# An antibody Fv against the carboxysome shell protein CsoS1

## The target surface

The surface covered by this antibody Fv is a largely hydrophobic set of β-strands, bordered by helices and dotted with charged side chains. It belongs to CsoS1, a carboxysome shell protein from Prochlorococcus marinus. All structures and binding outcomes here are computed predictions, with no affinity measurements behind them.

Target sequence: MASETMGIALGMIETRGLVPAIEAADAMTKAAEVRLIGREFVGGGYVTVLVRGETGAVNAAVRAGADACERVGDGLVAAHIIARPHREVEPALGNGNFLGQKD

Starting design: VH: EVQLQESGPSLVKPSQTLSLTCSVTGDSVSSGLWSWIRKFPGNKLEYMGYIMLFNIKEYHPSLKSRISITRDTSKNQYYLQLNSVTTEDTATYYCAREAMEYWGQGTSVTVSS VL: DIVLTQSPATLSVTPGDSVSLSCRASQSVDFKLHWYQQKSHESPRLLIKYARRSISGIPSRFSGSGSGTDFTLSINSVETEDFGMYFCQQSGGDNWTFGGGTKLEIK

Predicted complex (target, then binder):
């Protein structure tokens, strides 16, 4: 890989439960060149899996993740892609470490 | 059970700012994807924008210059601010949680002098 | 903007009929197409998400199909409570948009 950053697109899969989230994360990272930046528990047993990469890669990853977690019960809640997150949001996302810790 | 309820003025004068509140119970506004949608006279729906975790926000391009969506996690509320309203902003405004069955009941706003 | 074209604009049916409502997108939205019902003086109600996924509490007579640009909402054996407006909404593009709606009315 060149010294350039990965793409700027952000993909997310919100699941009902941890097991579907693990299935989604695995499928996303296997389906395309994306970086898993973490998981967020959002309350009520919901989990959000986040990836970054080029727009095409993120699209492929989100499709694969949605399919994978759908097969695990009623596991898919939401799937979303932001092709170009606003520049002011990037500090909150960090360098792919979003678990609420800076440093 | 998640519940959402809109509140705010029913009448706003042209050129003023429309401010609406969505009060949420049964879920936290700090995570998830929280939307504002409006329905114009004539049954046309418009997706205005949303706020999600990490304060990520997206707005309809026609509204970007005058819309703001924010939240207050301590009150478990999120807000719509629409500046410089005109009579074309007369609509029923809804708050909703994306990709789930949770919508507020809607609040009717008339923009009139 | 991705334009969603719903057809027909109005569909008049007798309770017991089975019907299909069409939503066509001006460009691919992949699987990210959702269907809502709205009755007079009520909030929209999510019926189907991501083209074909069912929603808890929605009668099984509602089903969705399609991908890419062509999507269909099917109602097997329409009931009197089903009359109202139906909207499709896409979340596949940069801007999320709704279709113009189909009115389902009693014949």
């Amino acid at each position: 890989m060149a010294s350039e950053t990965m793409g700027i697109a952000l993909g997310m899969i919100e699941t009902r439960g941890l097991v579907p989230a693990i299935e989604a994360a695995d499928a996303m990272t296997k389906a395309a060149e994306v970086r898993l930046i973490g998981r967020e528990f959002v309350g009520g047993g919901y989990v959000t899996v986040l990836v970054r990469g080029e727009t095409g890669a993120v699209n492929a990853a989100v499709r694969a993740g949605a399919d994978a977690c759908e097969r695990v019960g009623d596991g898919l809640v939401a799937a979303h892609i932001i092709a170009r997150p606003h520049r002011e949001v990037e500090p909150a996302l960090g360098n792919g470490n979003f678990l609420g810790q800076k440093d | 059970e998640v519940q959402l309820q809109e509140s705010g003025p029913s009448l706003v004068k042209p050129s003023q700012t429309l401010s609406l509140t969505c009060s949420v119970t049964g879920d936290s506004v700090s995570s998830g994807l929280w939307s504002w949608i409006r329905k114009f006279p004539g049954n046309k729906l418009e997706y205005m924008g949303y706020i999600m975790l990490f304060n990520i926000k997206e707005y309809h391009p026609s509204l970007k210059s005058r819309i703001s969506i924010t939240r207050d996690t301590s009150k478990n509320q999120y807000y719509l601010q629409l500046n410089s309203v005109t009579t074309e902003d007369t609509a029923t405004y809804y708050c909703a949680r994306e990709a789930m069955e949770y919508w507020g009941q809607g609040t009717s706003v008339t923009v009139s002098s | 903007d991705i334009v969603l074209t719903q057809s027909p604009a109005t569909l008049s049916v007798t309770p017991g009929d089975s019907v299909s409502l069409s939503c066509r997108a001006s460009q691919s939205v992949d699987f990210k197409l959702h269907w809502y019902q709205q009755k007079s003086h009520e909030s929209p109600r999510l019926l189907i998400k991501y083209a074909r996924r069912s929603i808890s509490g929605i009668p099984s007579r509602f089903s969705g199909s399609g991908s890419g640009t062509d999507f269909t909402l099917s109602i097997n054996s329409v009931e009197t409570e089903d009359f109202g407006m139906y909207f499709c909404q896409q979340s596949g593009g940069d801007n999320w948009t709704f279709g113009g709606g189909t009115k389902l009315e009693i014949k």

Residues are numbered sequentially along each chain, not by an antibody scheme. Antibody residues carry the label VH or VL, and unlabelled residues belong to the target.

In the starting model, CDR-H2 covers a hydrophobic patch that includes Met12, Leu50, Ile82 and Val89, while VH Arg97 forms a salt bridge with Glu14. VL lies over the segment from Leu76 to His80 and the helix bearing Arg63 and Glu70. Each mutant is made from, and compared with, the working design, meaning the best design up to that point.

## The VL loops

VL Lys32 to Phe, in CDR-L1, is predicted to strengthen binding. The lysine only grazes Asn59, Ala79 and Ile81, whereas the phenylalanine rests against Ala79 and Ile81, although neighbouring VL Phe31 loses its own contact with Ala79. A hydrophobic ring probably suits these nonpolar strand residues better than a charged amine does. The substitution is carried forward.

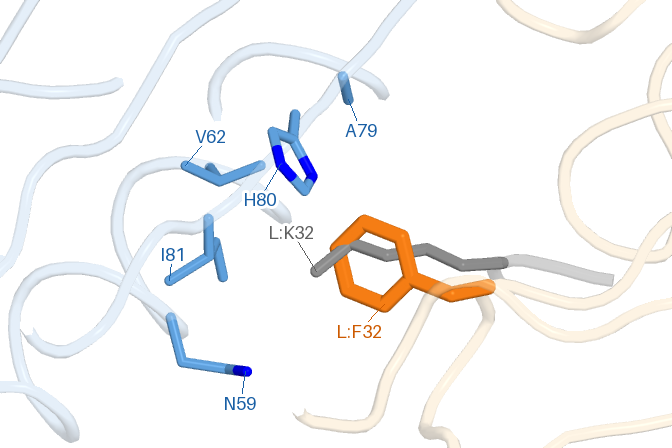
VL Lys32 to Phe, with the old side chain in gray, the new one in orange, and target residues including Asn59, Ala79 and Ile81 in blue. Throughout, dashed lines are the polar contacts of just the one model drawn; some don't hold up in repeat predictions, and the text doesn't count them.

In CDR-L2, VL Ser56 to Arg is also predicted to strengthen binding. The serine has no lasting contact with the target, but the longer arginine forms a salt bridge with Asp74. It also approaches the like charge of Arg16, a cost that the new pairing appears to outweigh. This mutant becomes the working design.

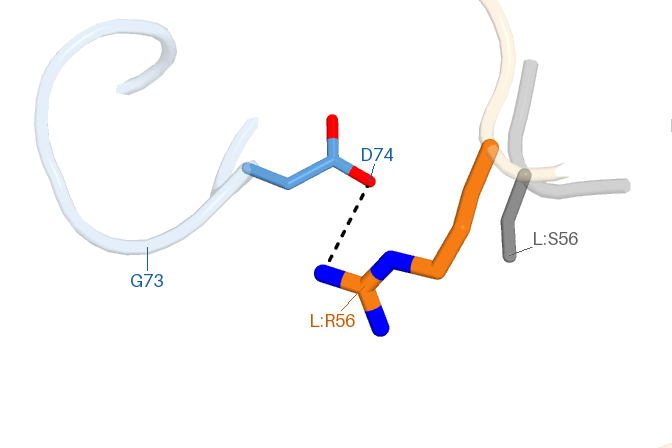
VL Ser56 to Arg, shown with target Gly73 and Asp74.

VL Gly92 to Tyr, in CDR-L3, leaves predicted binding about the same. The glycine does not engage the target, and the tyrosine merely brushes Asn59, so the large ring probably buries little surface. Added contacts from CDR-H3 to Val77 and Ala78 bring no evident benefit, and the glycine stays.

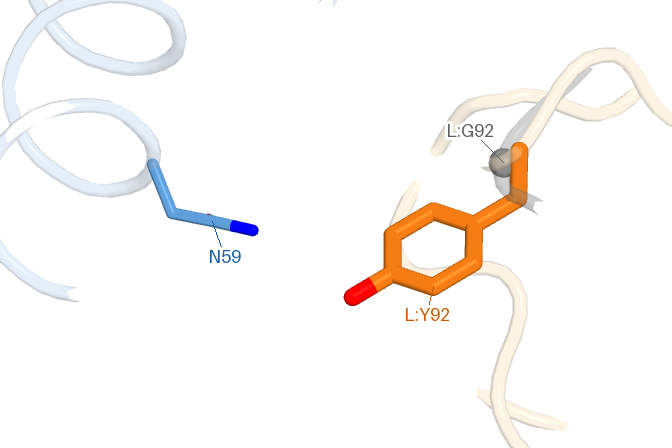
VL Gly92 to Tyr, shown with target Asn59.

## CDR-L2 and the surrounding loops

Combining VH Ser30 to Asp with VL Arg53 to Lys has little predicted effect on binding. Neither residue at VH position 30 holds a target contact. The lysine reproduces the arginine's interactions, lying along Ala66, Glu70 and Leu76 and pairing with Asp67 and Glu70, as might be expected of another long, positive side chain. Neither substitution is kept.

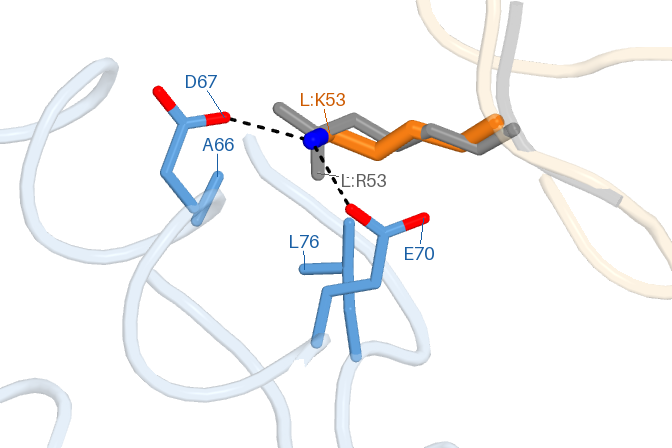
VL Arg53 to Lys, with target Ala66, Asp67, Glu70 and Leu76.

With VH Phe54 to Ser and VL Arg52 to Thr, predicted binding is again essentially unchanged. The phenylalanine sits among Leu50, Val89, Ala92, Leu93 and Leu99, while the serine only skims Ala92 and Asp103. The threonine gives up a salt bridge to Asp67. CDR-H3 gains contacts with Tyr46, Val77 and Ala78, which may compensate, but the contacts do not readily explain why so much loss is tolerated. The working design stands.

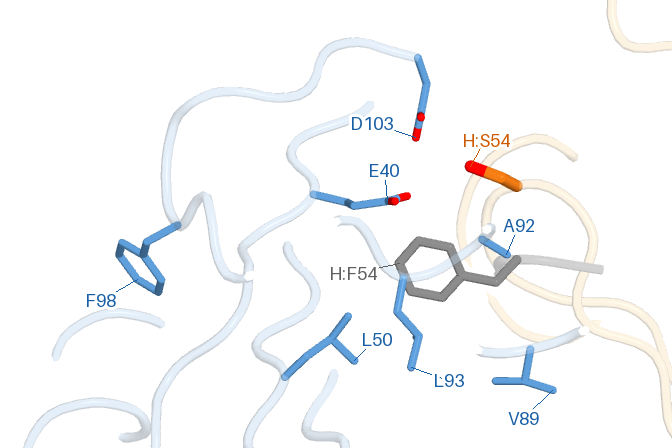
VH Phe54 to Ser, with target residues including Leu50, Val89, Ala92 and Leu93.

VH Tyr50 to His together with VL Tyr50 to Met is predicted to weaken binding greatly. In the working design, VH Tyr50 lies against His80 and hydrogen-bonds to it, while VL Tyr50 covers Leu76, Ala78 and Ala79 and hydrogen-bonds to the Ala79 backbone. The mutant cannot be placed reliably on the target, so its contacts are unknown. Either tyrosine, or both, may be needed to hold this strand, and both are retained.

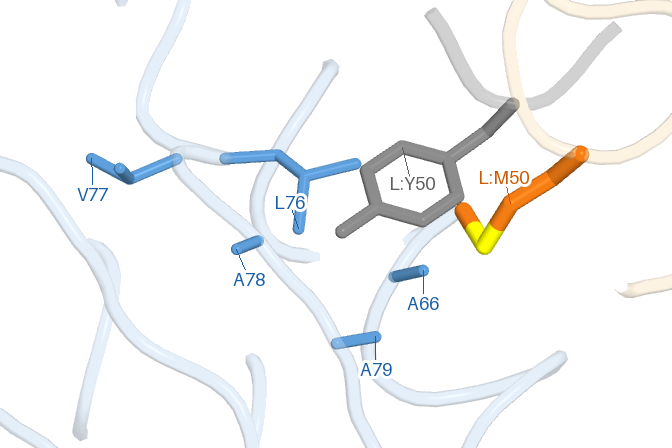
VL Tyr50 to Met, with target Ala66 and Leu76 through Ala79.

The triple mutant VH Tyr50 to Phe, VL Asp30 to Leu and VL Phe32 to Ser is predicted to weaken binding sharply. It removes the hydroxyl that bonds to His80, the carboxylate that pairs with Arg63 and the ring that covers Ala79 and Ile81. No dependable model of the complex emerges, and the loss cannot be assigned to any one substitution. The mutant is set aside.

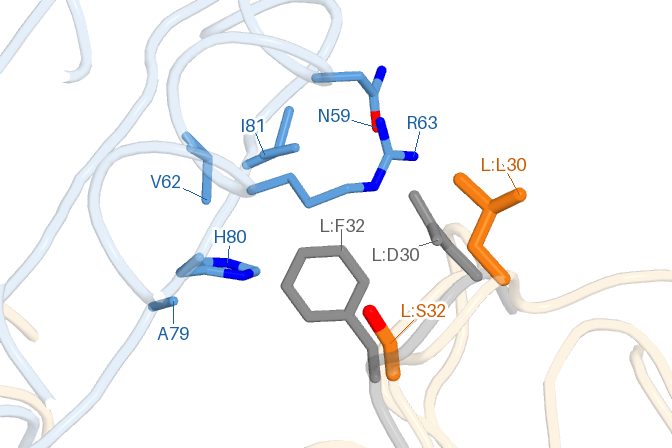
VL Phe32 to Ser and VL Asp30 to Leu, overlaid on the earlier design's pose, with target residues including Arg63, Ala79 and Ile81.

VH Asp27 to Leu, paired with VL Arg52 to Tyr, is predicted to strengthen binding. Both residues at VH position 27 lie against Tyr46, which VH Arg97 now contacts as well. At VL position 52, a salt bridge with Asp67 gives way to a light touch. Leucine may be a better partner than aspartate for the aromatic ring of Tyr46, but neither substitution is tested alone. Both enter the working design.

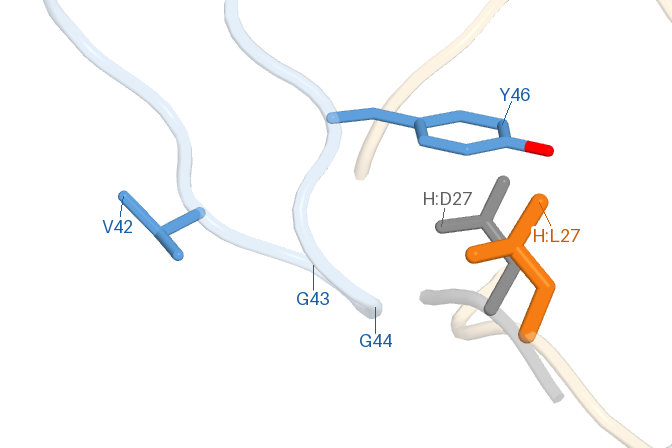
VH Asp27 to Leu, with target Val42, Gly43, Gly44 and Tyr46.

VL Arg53 to Val with VL Trp96 to Phe makes no appreciable difference to predicted binding. The valine still meets Glu70 but loses the arginine's contact with Leu76 and its salt bridges to Asp67 and Glu70. The phenylalanine sits against His80 as the tryptophan does. Those salt bridges may contribute little, or new VH contacts with Val77, Ala78 and His80 may offset their loss. This mutant is not adopted.

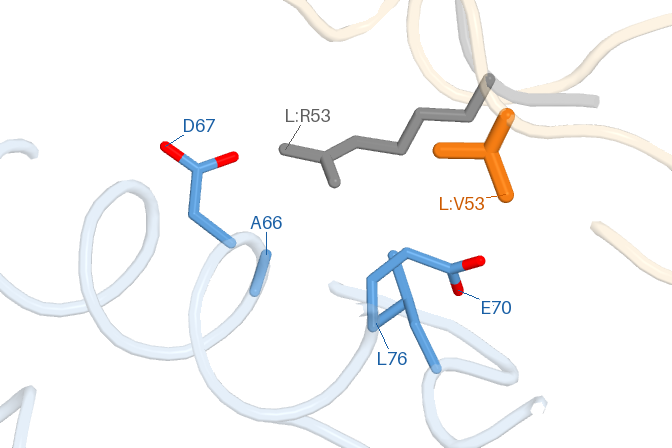
VL Arg53 to Val, with target Ala66, Asp67, Glu70 and Leu76.

VH Glu101 to Lys, combined with the same VL Arg53 to Val and VL Trp96 to Phe, is predicted to strengthen binding. The two VL residues behave as in the preceding mutant, so the comparison points to VH Lys101, at least in this background. The contacts do not explain the gain well: the glutamate forms a salt bridge with Arg16, whereas the lysine finds no stable partner. VH Met52 additionally reaches Ile82, which may reflect an indirect adjustment. All three substitutions are carried forward.

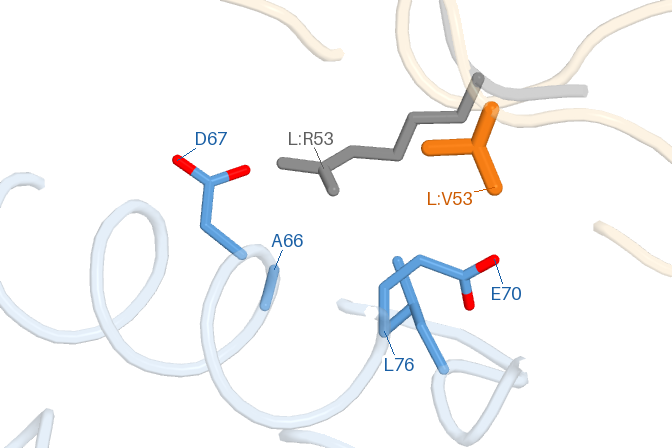
VL Arg53 to Val in the triple mutant, with target Ala66, Asp67, Glu70 and Leu76.

## The loops over the target strands

Together, VL Phe31 to Leu, VL Tyr50 to Trp and VL Phe96 to Trp are predicted to weaken binding substantially. The Fv shifts on the target. VL Trp50 leaves the tyrosine's site on Leu76, Ala78 and Ala79 for Val62, Arg63 and Ile81, and VL Trp96 meets Ile82 instead of His80. VL Leu31 only grazes Asn59 and Arg63, where the phenylalanine rests on Arg63 and Ala66. Since earlier designs accommodate VL Trp96, the other two substitutions are the likelier causes. None is kept.

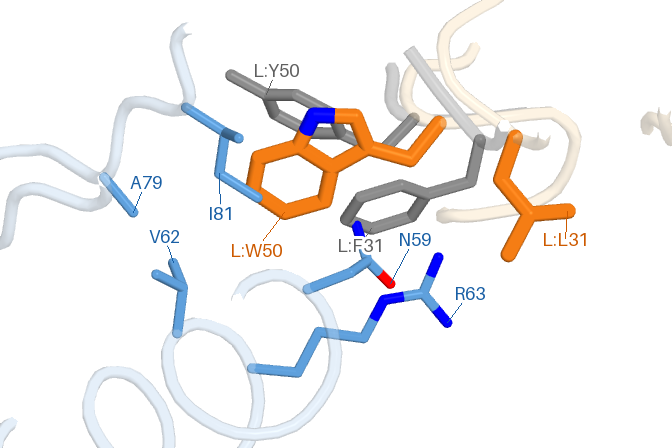
VL Tyr50 to Trp and VL Phe31 to Leu, with the old binder overlaid on the new pose and target residues including Val62, Arg63 and Ile81.

For VH Leu27 to Tyr with VL Ser91 to Glu, the prediction is much weaker binding. The tyrosine keeps the Tyr46 contact, adds Val42 and hydrogen-bonds to Glu14, while the glutamate, like the serine, has only marginal contact with His80. Elsewhere, VH Leu53 loses Glu40. These contacts do not account for so large a drop, although an unpaired carboxylate near the interface could be costly. The working design is unchanged.

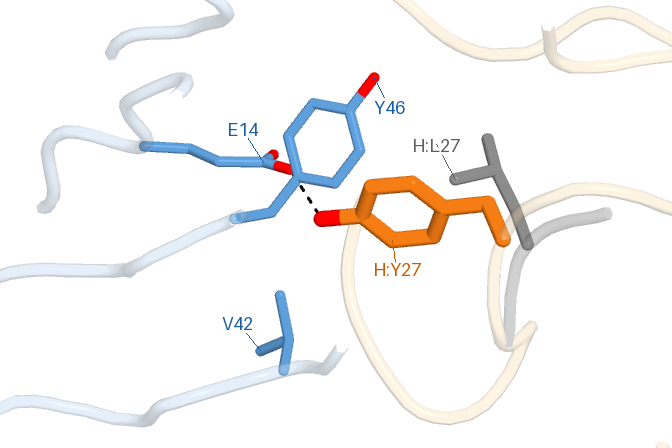
VH Leu27 to Tyr, with target Glu14, Val42 and Tyr46.

On its own, VL Tyr50 to Asn is predicted to weaken binding greatly. The asparagine just reaches Leu76, preserving neither the ring's coverage of Leu76, Ala78 and Ala79 nor the hydrogen bond to the Ala79 backbone. New contacts from other VL residues do not make up the difference. This mutant isolates the tyrosine's importance, which probably comes from its combination of a broad ring and a well-placed hydroxyl. The tyrosine stays.

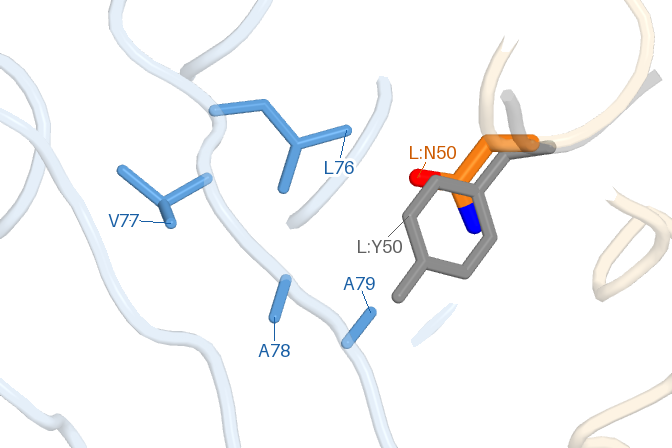
VL Tyr50 to Asn, with target Leu76, Val77, Ala78 and Ala79.

A mutant carrying VH Met52 to Phe, VH Arg97 to Ser and VL Phe32 to Ile is predicted to weaken binding severely. VH Phe52 keeps the methionine's partners, Met12, His80 and Ile82. However, the serine loses the salt bridge to Glu14, and the isoleucine retains Ile81 but not Ala79. VL Lys49 also loses its hydrogen bond to the Val77 backbone. Any of these changes could contribute, and the mutant is discarded.

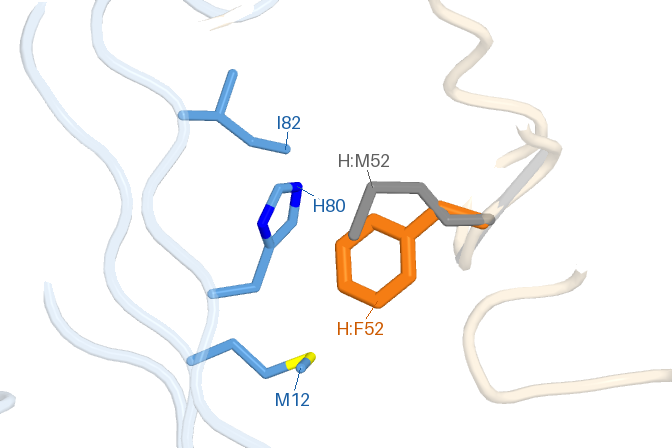
VH Met52 to Phe, with target Met12, His80 and Ile82.

VH Ala99 to Pro, VL Tyr52 to Ser and VL Phe96 to Tyr are jointly predicted to weaken binding. The proline adds Val77 to the alanine's contact with Ala78, but VH Met100 loses Val77 in turn. The serine drops the hydrogen bond that VL Tyr52 makes to Asp67 in the working design, and VL Tyr96 sits more loosely against His80. The VL losses offer a plausible but untested explanation. The working design is retained.

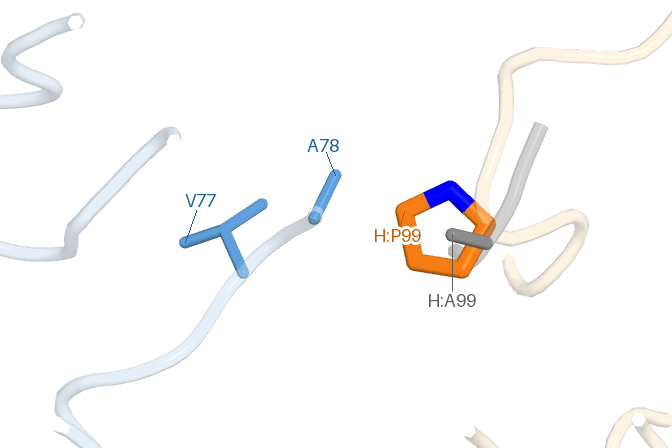
VH Ala99 to Pro, with target Val77 and Ala78.

Pairing VH Tyr50 to Phe with VL Phe32 to Ile is predicted to weaken binding greatly. VH Tyr50 by now has only slight contact with His80, as does its replacement. The clearer change is at VL position 32, where the isoleucine fails to hold either Ala79 or Ile81. This suggests that the shorter, branched side chain cannot stand in for the ring, though a role for the lost VH hydroxyl is not excluded. Neither substitution is adopted.

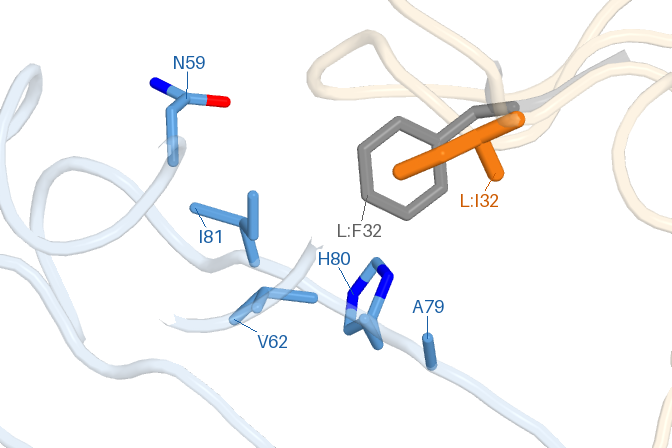
VL Phe32 to Ile, with target residues including Val62, Ala79 and Ile81.

VL Tyr50 to Gly is predicted to weaken binding by a wide margin. Glycine removes the entire side chain that covers Leu76, Ala78 and Ala79, and the position of the Fv on the target becomes uncertain. The outcome agrees with that of the asparagine mutant, and the tyrosine is again kept.

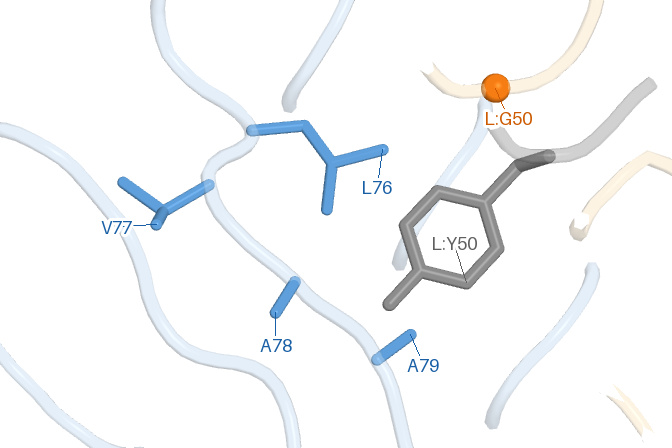
VL Tyr50 to Gly, with target Leu76 through Ala79.

VH Ser31 to Ala, in CDR-H1, is predicted to leave binding much as it is. Both small side chains rest against Val42, which suggests that the serine hydroxyl contributes little. The working design keeps the serine.

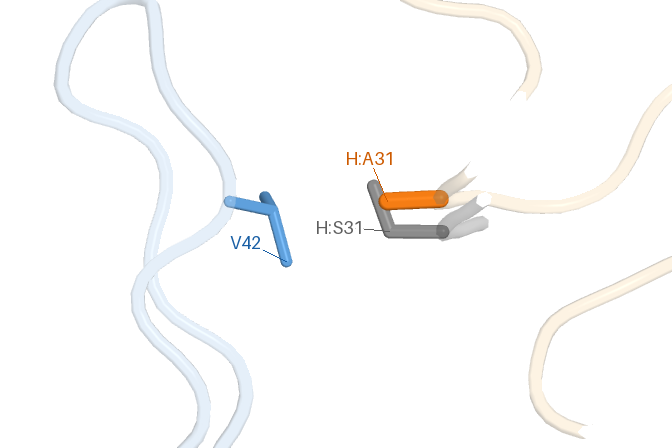
VH Ser31 to Ala, with target Val42.

## The interface as a whole

The best design is the working design that arises from the VH Glu101 to Lys triple mutant, and it is predicted to bind far more strongly than the start. In VH it carries Asp27 to Leu and Glu101 to Lys. In VL it carries Lys32 to Phe, Arg52 to Tyr, Arg53 to Val, Ser56 to Arg and Trp96 to Phe.

Final design: VH: EVQLQESGPSLVKPSQTLSLTCSVTGLSVSSGLWSWIRKFPGNKLEYMGYIMLFNIKEYHPSLKSRISITRDTSKNQYYLQLNSVTTEDTATYYCAREAMKYWGQGTSVTVSS VL: DIVLTQSPATLSVTPGDSVSLSCRASQSVDFFLHWYQQKSHESPRLLIKYAYVSIRGIPSRFSGSGSGTDFTLSINSVETEDFGMYFCQQSGGDNFTFGGGTKLEIK

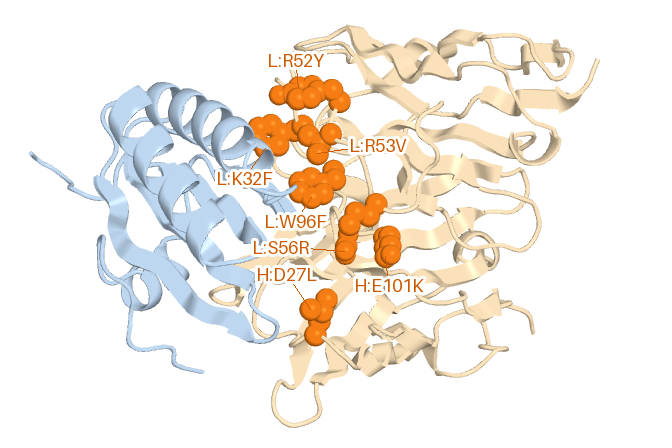
The whole final complex, with the target in pale blue, the binder in pale orange and side chains that differ from the start as orange spheres.

The predictions most clearly favor aromatic side chains over the target segment from Leu76 to Ile81: tyrosine at VL position 50, with its hydrogen bond to the target backbone, and phenylalanine at VL position 32. They also favor arginine at VL position 56 and, for unclear reasons, lysine over glutamate at VH position 101. VH Leu27 and VL Tyr52 are supported only as a pair. Hydrophobic CDR-H2 residues cover the patch around Met12 and Ile82, and salt bridges join VH Arg97 to Glu14 and VL Asp30 to Arg63, although none of these is tested singly.

There is more latitude at VH positions 30, 31 and 54 and VL positions 53 and 92. The models argue against replacing VL Tyr50 or shrinking VL Phe32 and, less certainly, against altering VH Tyr50 or placing an acidic side chain at VL position 91. Overall, they favor preserving close aromatic coverage of the target strand over simply accumulating contacts or salt bridges.